Designing a small helical binder for a DUF3293 protein

How can a binder cover an oily patch that is rimmed with positive charge? This site on the DUF3293 domain-containing protein from Pseudazoarcus pumilus sets nonpolar side chains, which favor burial, beside arginines, which need water or polar partners.

The target sequence is: MVALHLARRTVSGPLLRLPGEVKAVVANGSAIPPQMIAAYEAAEYRIEADPPIVLRMGQMSEPLAGLMVDKNMKSAAFLTACNPHGQMLGAADNATRTAALGAELERFAPLVLPACGVDPAGRWPDEPGFLALGCPPAIIEALGRRHRQNALVLCGEDAVPRLVLLR

The starting binder, 69 residues long, is: QPPLSFAEIIDALIDAFLDGLMNDDEFDEFYGSFREDDEFAPPDDDDPSNDYDNYDAFNDALLRFIRRR

Every effect described here rests on how a structure prediction model scores the interface, so structures and outcomes alike are computed, not measured.

Residues numbered above 100 belong to the target, and lower numbers are the binder's unless stated otherwise. The binder's first helix lays Ile14, Phe17 and Leu18 around Phe108, while Asp11 forms a salt bridge with Arg145, and Asp15 and Asp19 pair with Arg146. Its second helix contributes Asp24, Phe27 and Tyr31. Each variant is built from the best design so far, the incumbent, and its replacements carry forward only if it takes over.

What does Asp24Arg/Phe40Met do? It comes out ahead in the prediction and becomes the incumbent. The binder adopts a different pose, trading the salt bridge between Asp24 and Arg107 for a hydrogen bond from Arg24 to that residue's backbone. Arginine's reach may make this worthwhile despite the like charges, but loop residue 40, which has no steady target contact, could also contribute.

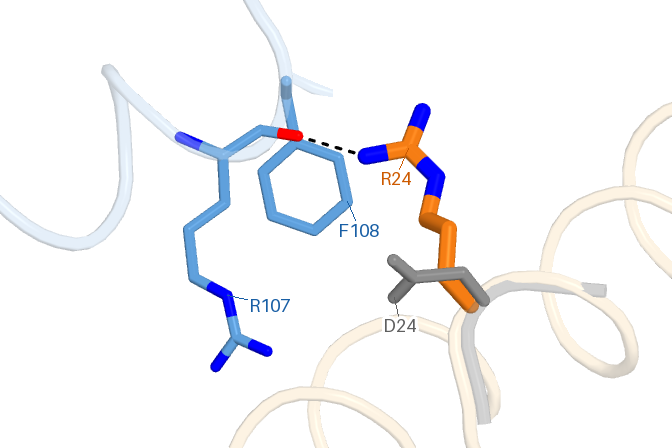
Asp24Arg is shown near Arg107 and Phe108, with the old side chain gray, the new one orange and target residues blue. The close-ups each come from a single predicted structure, whose polar contacts are dashed; the discussion ignores those that don't recur across predictions.

How does Phe17Glu/Asp19Lys fare? It is far less likely to bind, by the model. Glu17 gains a salt bridge and a backbone hydrogen bond with Arg107, but puts a charge against Phe108 where a ring had been. Lys19 loses the bridge to Arg146, and Asp11 switches from Arg145 to Arg146. The new polar contacts apparently cannot repay these losses.

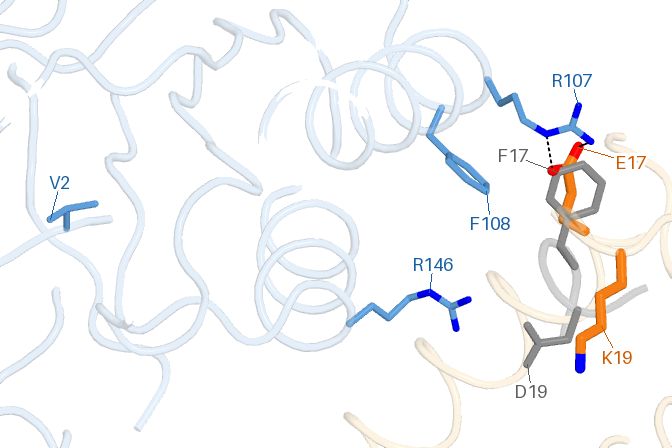
Phe17Glu/Asp19Lys is shown with Arg107, Phe108 and Arg146.

What about Ser5Lys/Ile10Val/Ala12Val/Asp15Leu? This variant is inferior by the score. In a different pose, Val10 on the first helix touches Ala142 as well as Ala138, while positions 5 and 12 stay off the target. Leu15 only grazes Arg146, making the lost Asp15 salt bridge the likeliest cost.

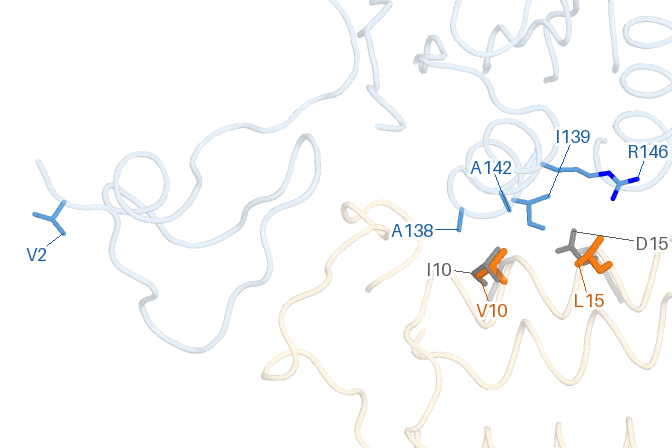
Ile10Val/Asp15Leu is shown with Ala138, Ala142 and Arg146.

What follows from Pro3Asn/Ile14Phe? It is predicted to destabilize the complex greatly, and no reliable pose emerges. Pro3 lies in a loop without steady target contact, whereas Ile14 fits among Phe108, Ile139 and Ala142. A phenyl ring is probably too bulky for that space.

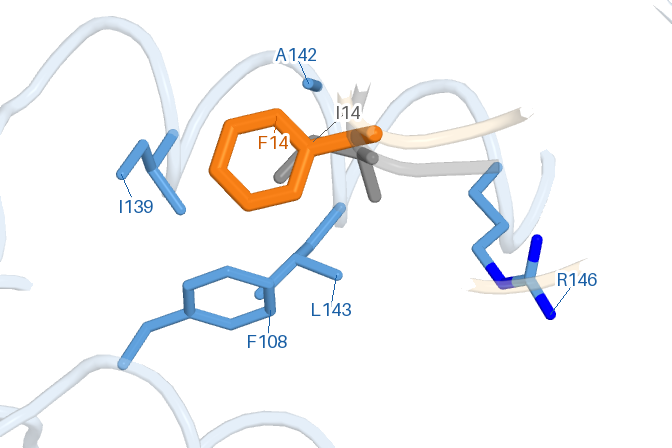
Ile14Phe is overlaid on the earlier pose beside Phe108, Ile139 and Ala142.

How does Asp11Glu/Phe17Gly compare? It is computed to be highly unfavorable, leaving the binder's placement uncertain. Glycine removes the ring that rests on Arg107 and Phe108 and tends to loosen helices. That seems more damaging than lengthening the acid paired with Arg145, though the effects are not separated.

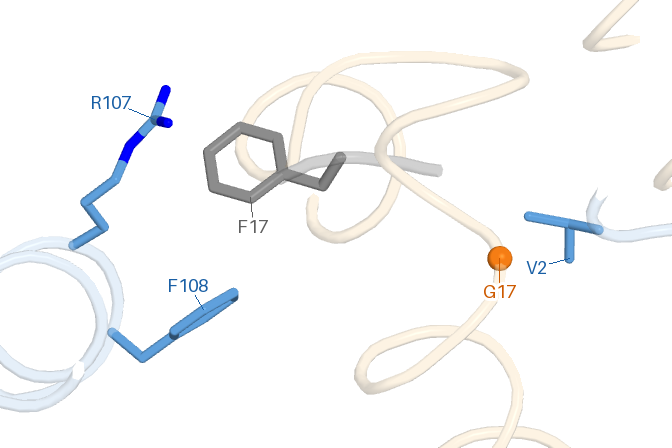
Phe17Gly is overlaid on the earlier pose beside Arg107 and Phe108.

Does Ala12Ile/Tyr31Phe change the picture? The prediction is about level, so the incumbent stays. Phe31 covers Pro136 and Ile139 as tyrosine does, suggesting that the hydroxyl is dispensable. Ile12 reaches the target's Leu6 without evident benefit.

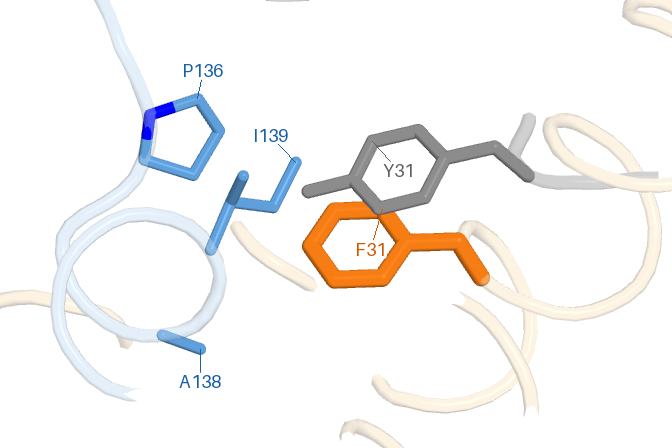
Tyr31Phe is shown with Pro136 and Ile139.

What if two neighbors exchange side chains, as in Phe17Leu/Leu18Phe? The variant roughly ties by the score and is not kept. Leu17 retains Phe108 but leaves Arg107, while Phe18 retains Glu104 and Phe108 and trades Arg146 for Leu143. Keeping a nonpolar cover over Phe108 may explain the tolerance.

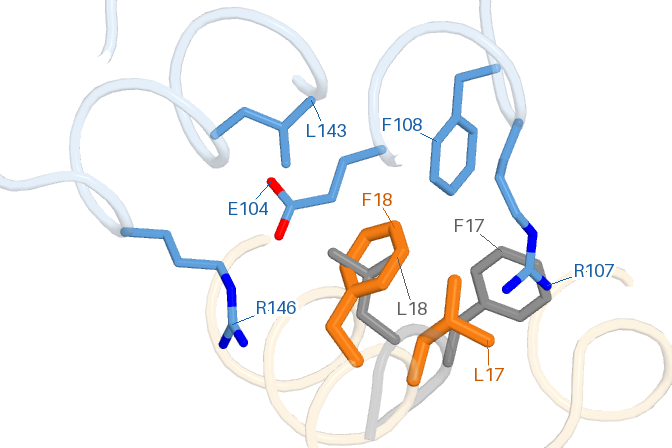
Phe17Leu/Leu18Phe is shown with Glu104, Arg107, Phe108 and Leu143.

Where does Phe17Val/Asp19Glu land? It comes out behind in the prediction. The smaller Val17 still meets Arg107 and Phe108, adding a backbone hydrogen bond to the former, but Glu19 loses the bridge to Arg146. As the pose shifts, Asp11 leaves Arg145 for Arg146. Preserving a charge does not guarantee preserving its pairing.

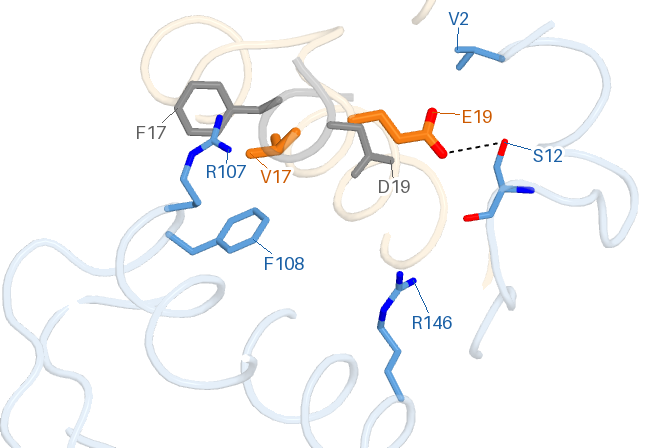
Phe17Val/Asp19Glu is shown with Arg107, Phe108 and Arg146.

What happens with Arg24Gln/Phe27Met on the second helix? The model finds binding far less likely and cannot place the binder with confidence. The arginine that bonds to the Arg107 backbone and the ring that leans on Phe108 disappear together, so either loss could be responsible.

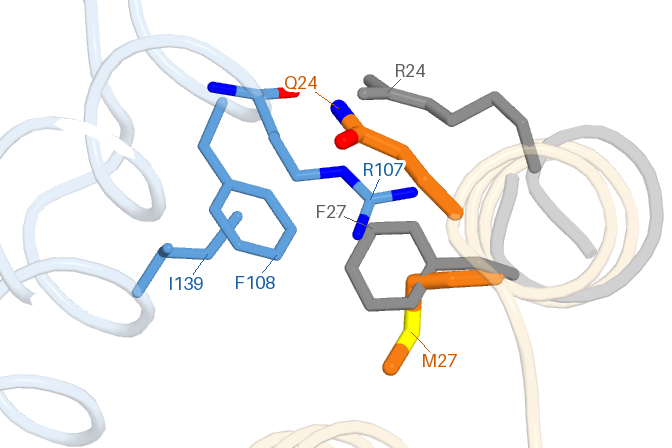
Arg24Gln/Phe27Met is overlaid on the earlier pose beside Arg107 and Phe108.

And Leu4Gly/Ile10Val? It is computed to be about neutral and is set aside. Loop position 4 has no lasting target contact either way. Ile10 rests on Ala138, whereas the shorter valine merely brushes Ala138 and Ala142, so close packing here appears to matter little.

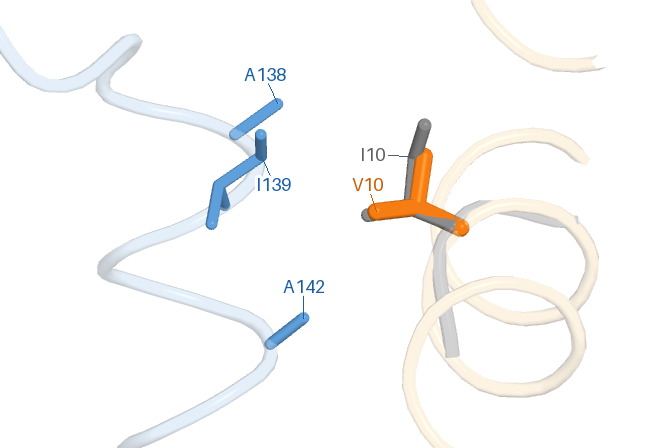
Ile10Val is shown with Ala138, Ile139 and Ala142.

What comes of Pro3Trp/Ser5Arg/Glu8Trp/Phe27Trp? It is far inferior by the score. Trp3 stays free, Arg5 skims the target's residues 16 to 18, and Trp8 gains contact with the target's Leu6, Thr10 and Leu16. Trp27 still meets Phe108, but Arg24 now lies near the like charge of Arg107. The larger ring may disturb the fit, and the added peripheral contacts do not rescue the variant.

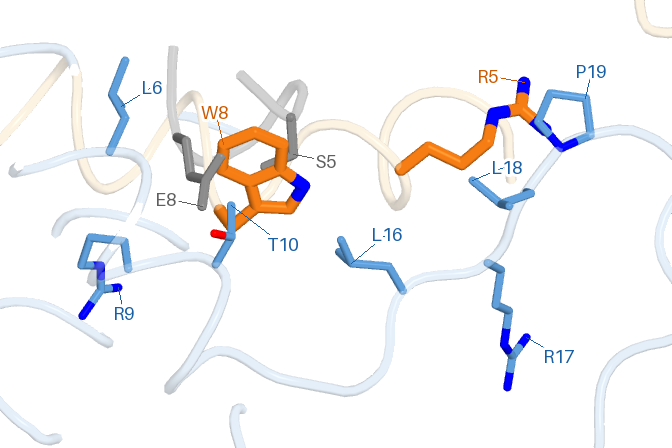
Ser5Arg/Glu8Trp is shown with the target's Leu6, Thr10, Leu16, Arg17 and Leu18.

How does Pro3Ile/Ile66Gln perform? Predicted binding is essentially unchanged, and the incumbent remains. Position 3 stays off the target, Gln66 on the third helix gives up contact with the target's Ala3, and Ile10 slips off Ala138. Both contacts therefore look expendable.

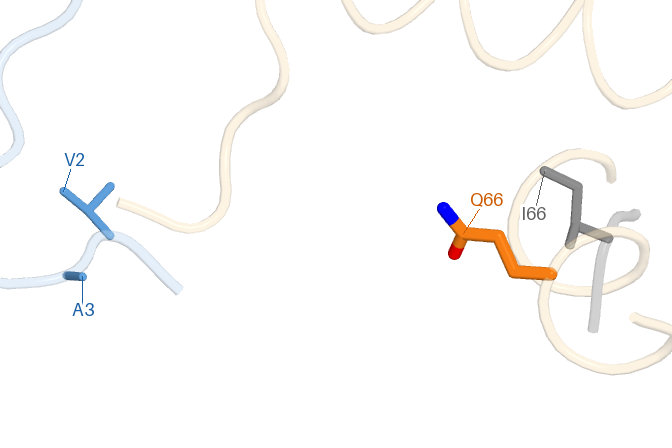
Ile66Gln is shown with the target's Val2 and Ala3.

What is the effect of Ile14Val/Phe34Tyr? It is predicted to stabilize the complex and becomes the incumbent. In a different pose, Val14 keeps Phe108, Ile139 and Ala142 and adds Leu143. A smaller branched side chain may let the helix settle more snugly. Position 34 on the second helix has no steady target contact, although an indirect contribution is possible.

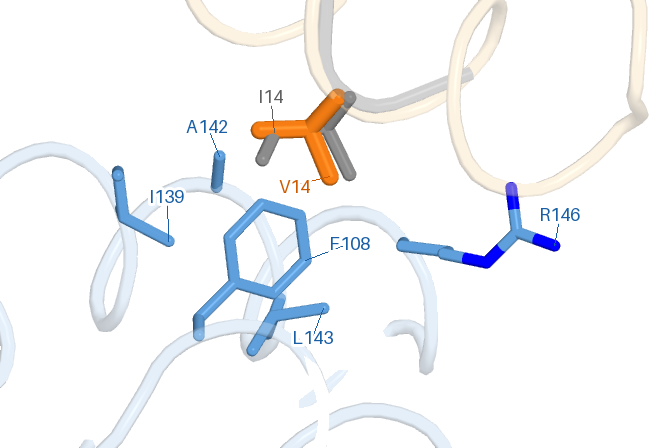
Ile14Val is shown with Phe108, Ile139, Ala142 and Leu143.

How does Ala7Thr/Leu18Phe measure up? It is computed to be unfavorable. On the first helix, Thr7 makes fuller contact with Arg145 than alanine does, and Phe18 exchanges Arg146 for Arg107 and Leu143. However, Val14 loses Phe108, suggesting that added bulk displaces the central packing.

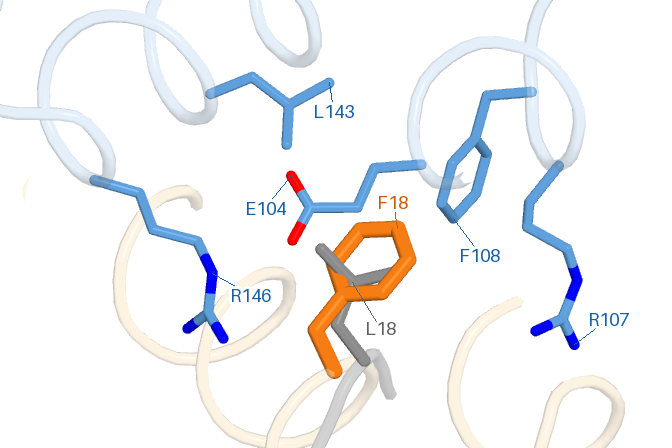
Leu18Phe is shown with Glu104, Arg107, Phe108 and Leu143.

What does the model make of Asp15Glu/Leu18His? It falls far behind in the prediction, with no dependable pose. Histidine brings polarity to leucine's place against Glu104, Phe108 and Arg146, while the longer Glu15 may be poorly positioned to pair with Arg146. Either could account for the drop.

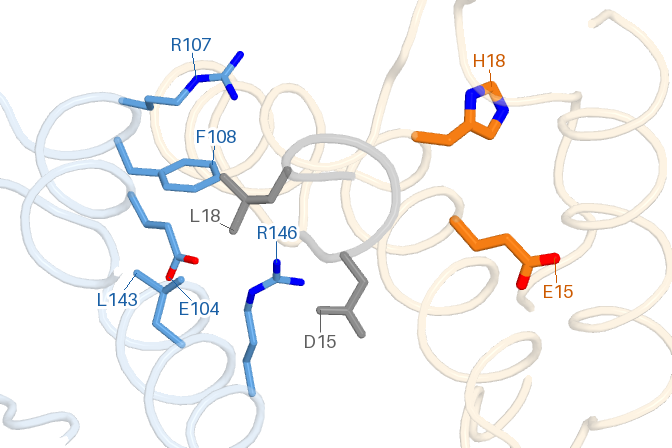
Asp15Glu/Leu18His is overlaid on the earlier pose beside Glu104, Phe108 and Arg146.

How about Val14Trp/Leu18Tyr? This variant is much less likely to bind, by the model, and its pose is unresolved. Both aliphatic side chains beside Phe108 become large aromatics, which probably keep the helix from seating.

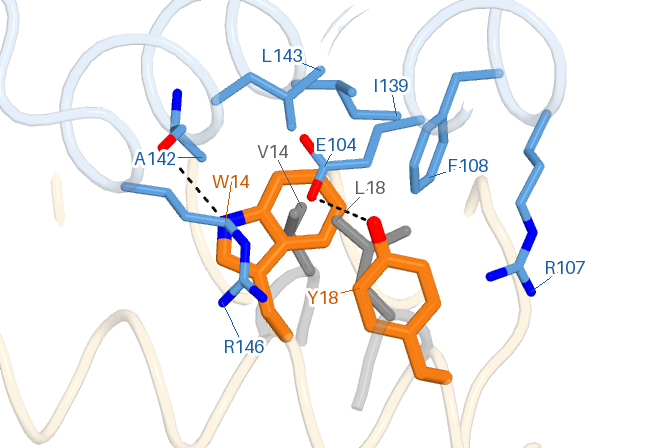
Val14Trp/Leu18Tyr is shown with Phe108, Ile139, Ala142 and Leu143.

What does Phe17Val/Asp19Glu do now that Val14 is present? It is again inferior by the score. Val17 keeps Phe108 but loses Arg107, Glu19 fails to hold Arg146, and Asp11 no longer packs against Arg145. The repeat suggests a preference for a larger side chain at 17, the shorter acid at 19, or both.

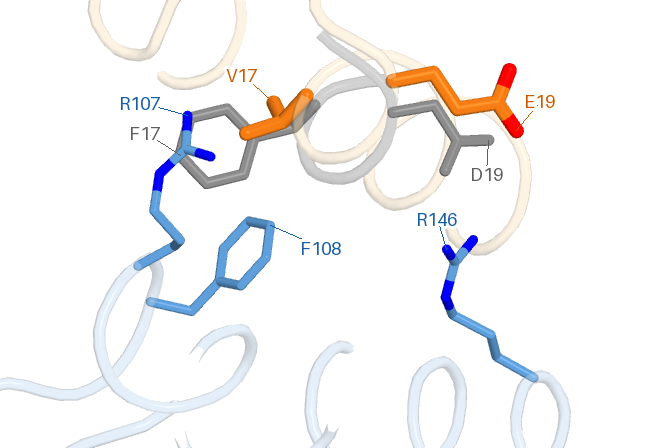
Phe17Val/Asp19Glu is shown with Arg107, Phe108 and Arg146, the old binder overlaid on the new pose.

What results from Pro3Ile/Ala7Ser/Ser49Gly/Asp56Ile? It is computed to be favorable and takes over as incumbent. The pose shifts, but Ser7, like alanine, only brushes Arg145. Loop positions 3 and 49 and third-helix position 56 have no steady target contact before or after. The contacts do not explain this gain.

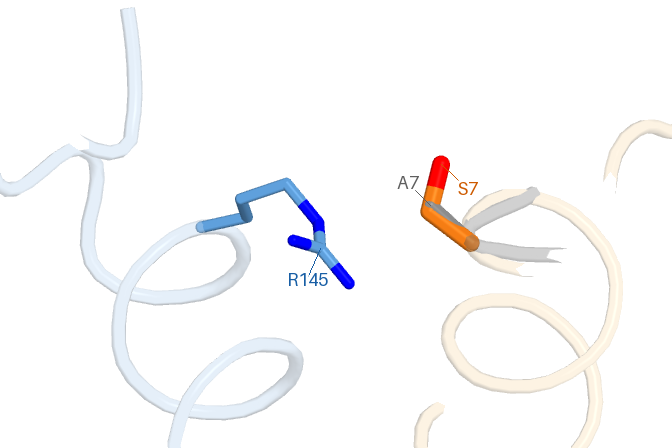
Ala7Ser is shown with Arg145.

Where does Leu18Asn/Phe27Glu lead? It is predicted to destabilize the complex severely, and no trustworthy pose is found. Nonpolar partners of Phe108 give way to an amide and an acid, both presumably costly to bury against its ring.

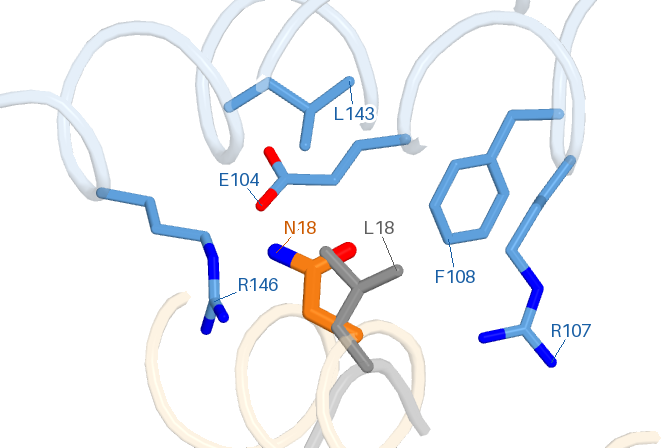
Leu18Asn is overlaid on the earlier pose beside Glu104, Phe108 and Arg146.

The best design overall carries Pro3Ile/Ala7Ser/Ile14Val/Asp24Arg/Phe34Tyr/Phe40Met/Ser49Gly/Asp56Ile. It is far superior to the start by the score, and its interface is predicted with confidence.

Its sequence is: QPILSFSEIIDALVDAFLDGLMNRDEFDEFYGSYREDDEMAPPDDDDPGNDYDNYIAFNDALLRFIRRR

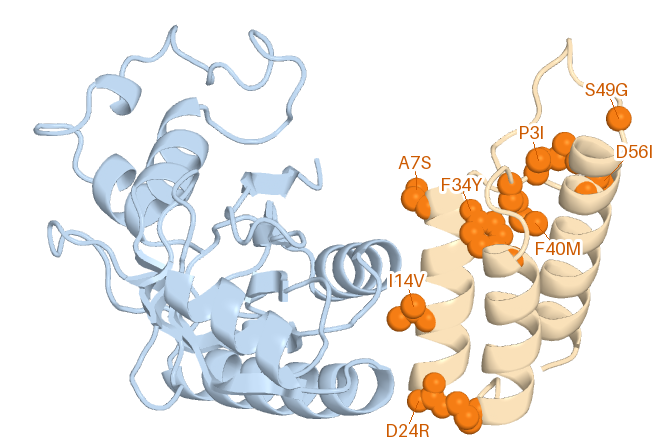
The final complex is shown with the target pale blue, the binder pale orange and side chains that differ from the start as orange spheres.

So what does this target want? The predictions favor a compact, branched nonpolar residue at binder position 14, with Phe17, Leu18 and Phe27 enclosing Phe108, and an aromatic ring at 31 over Pro136 and Ile139. At the rim they favor aspartates, at 11 for Arg145 and at 15 and 19 for Arg146, along with an arginine at 24 that reaches the Arg107 backbone. Because the replacements come in groups, each preference is an inference.

The predictions argue against large rings at 14, small or charged residues at 17, polar residues at 18, replacing Phe27, and removing or lengthening the aspartates that pair with Arg145 and Arg146. They favor preserving the fit around Phe108 over collecting extra contacts at the periphery.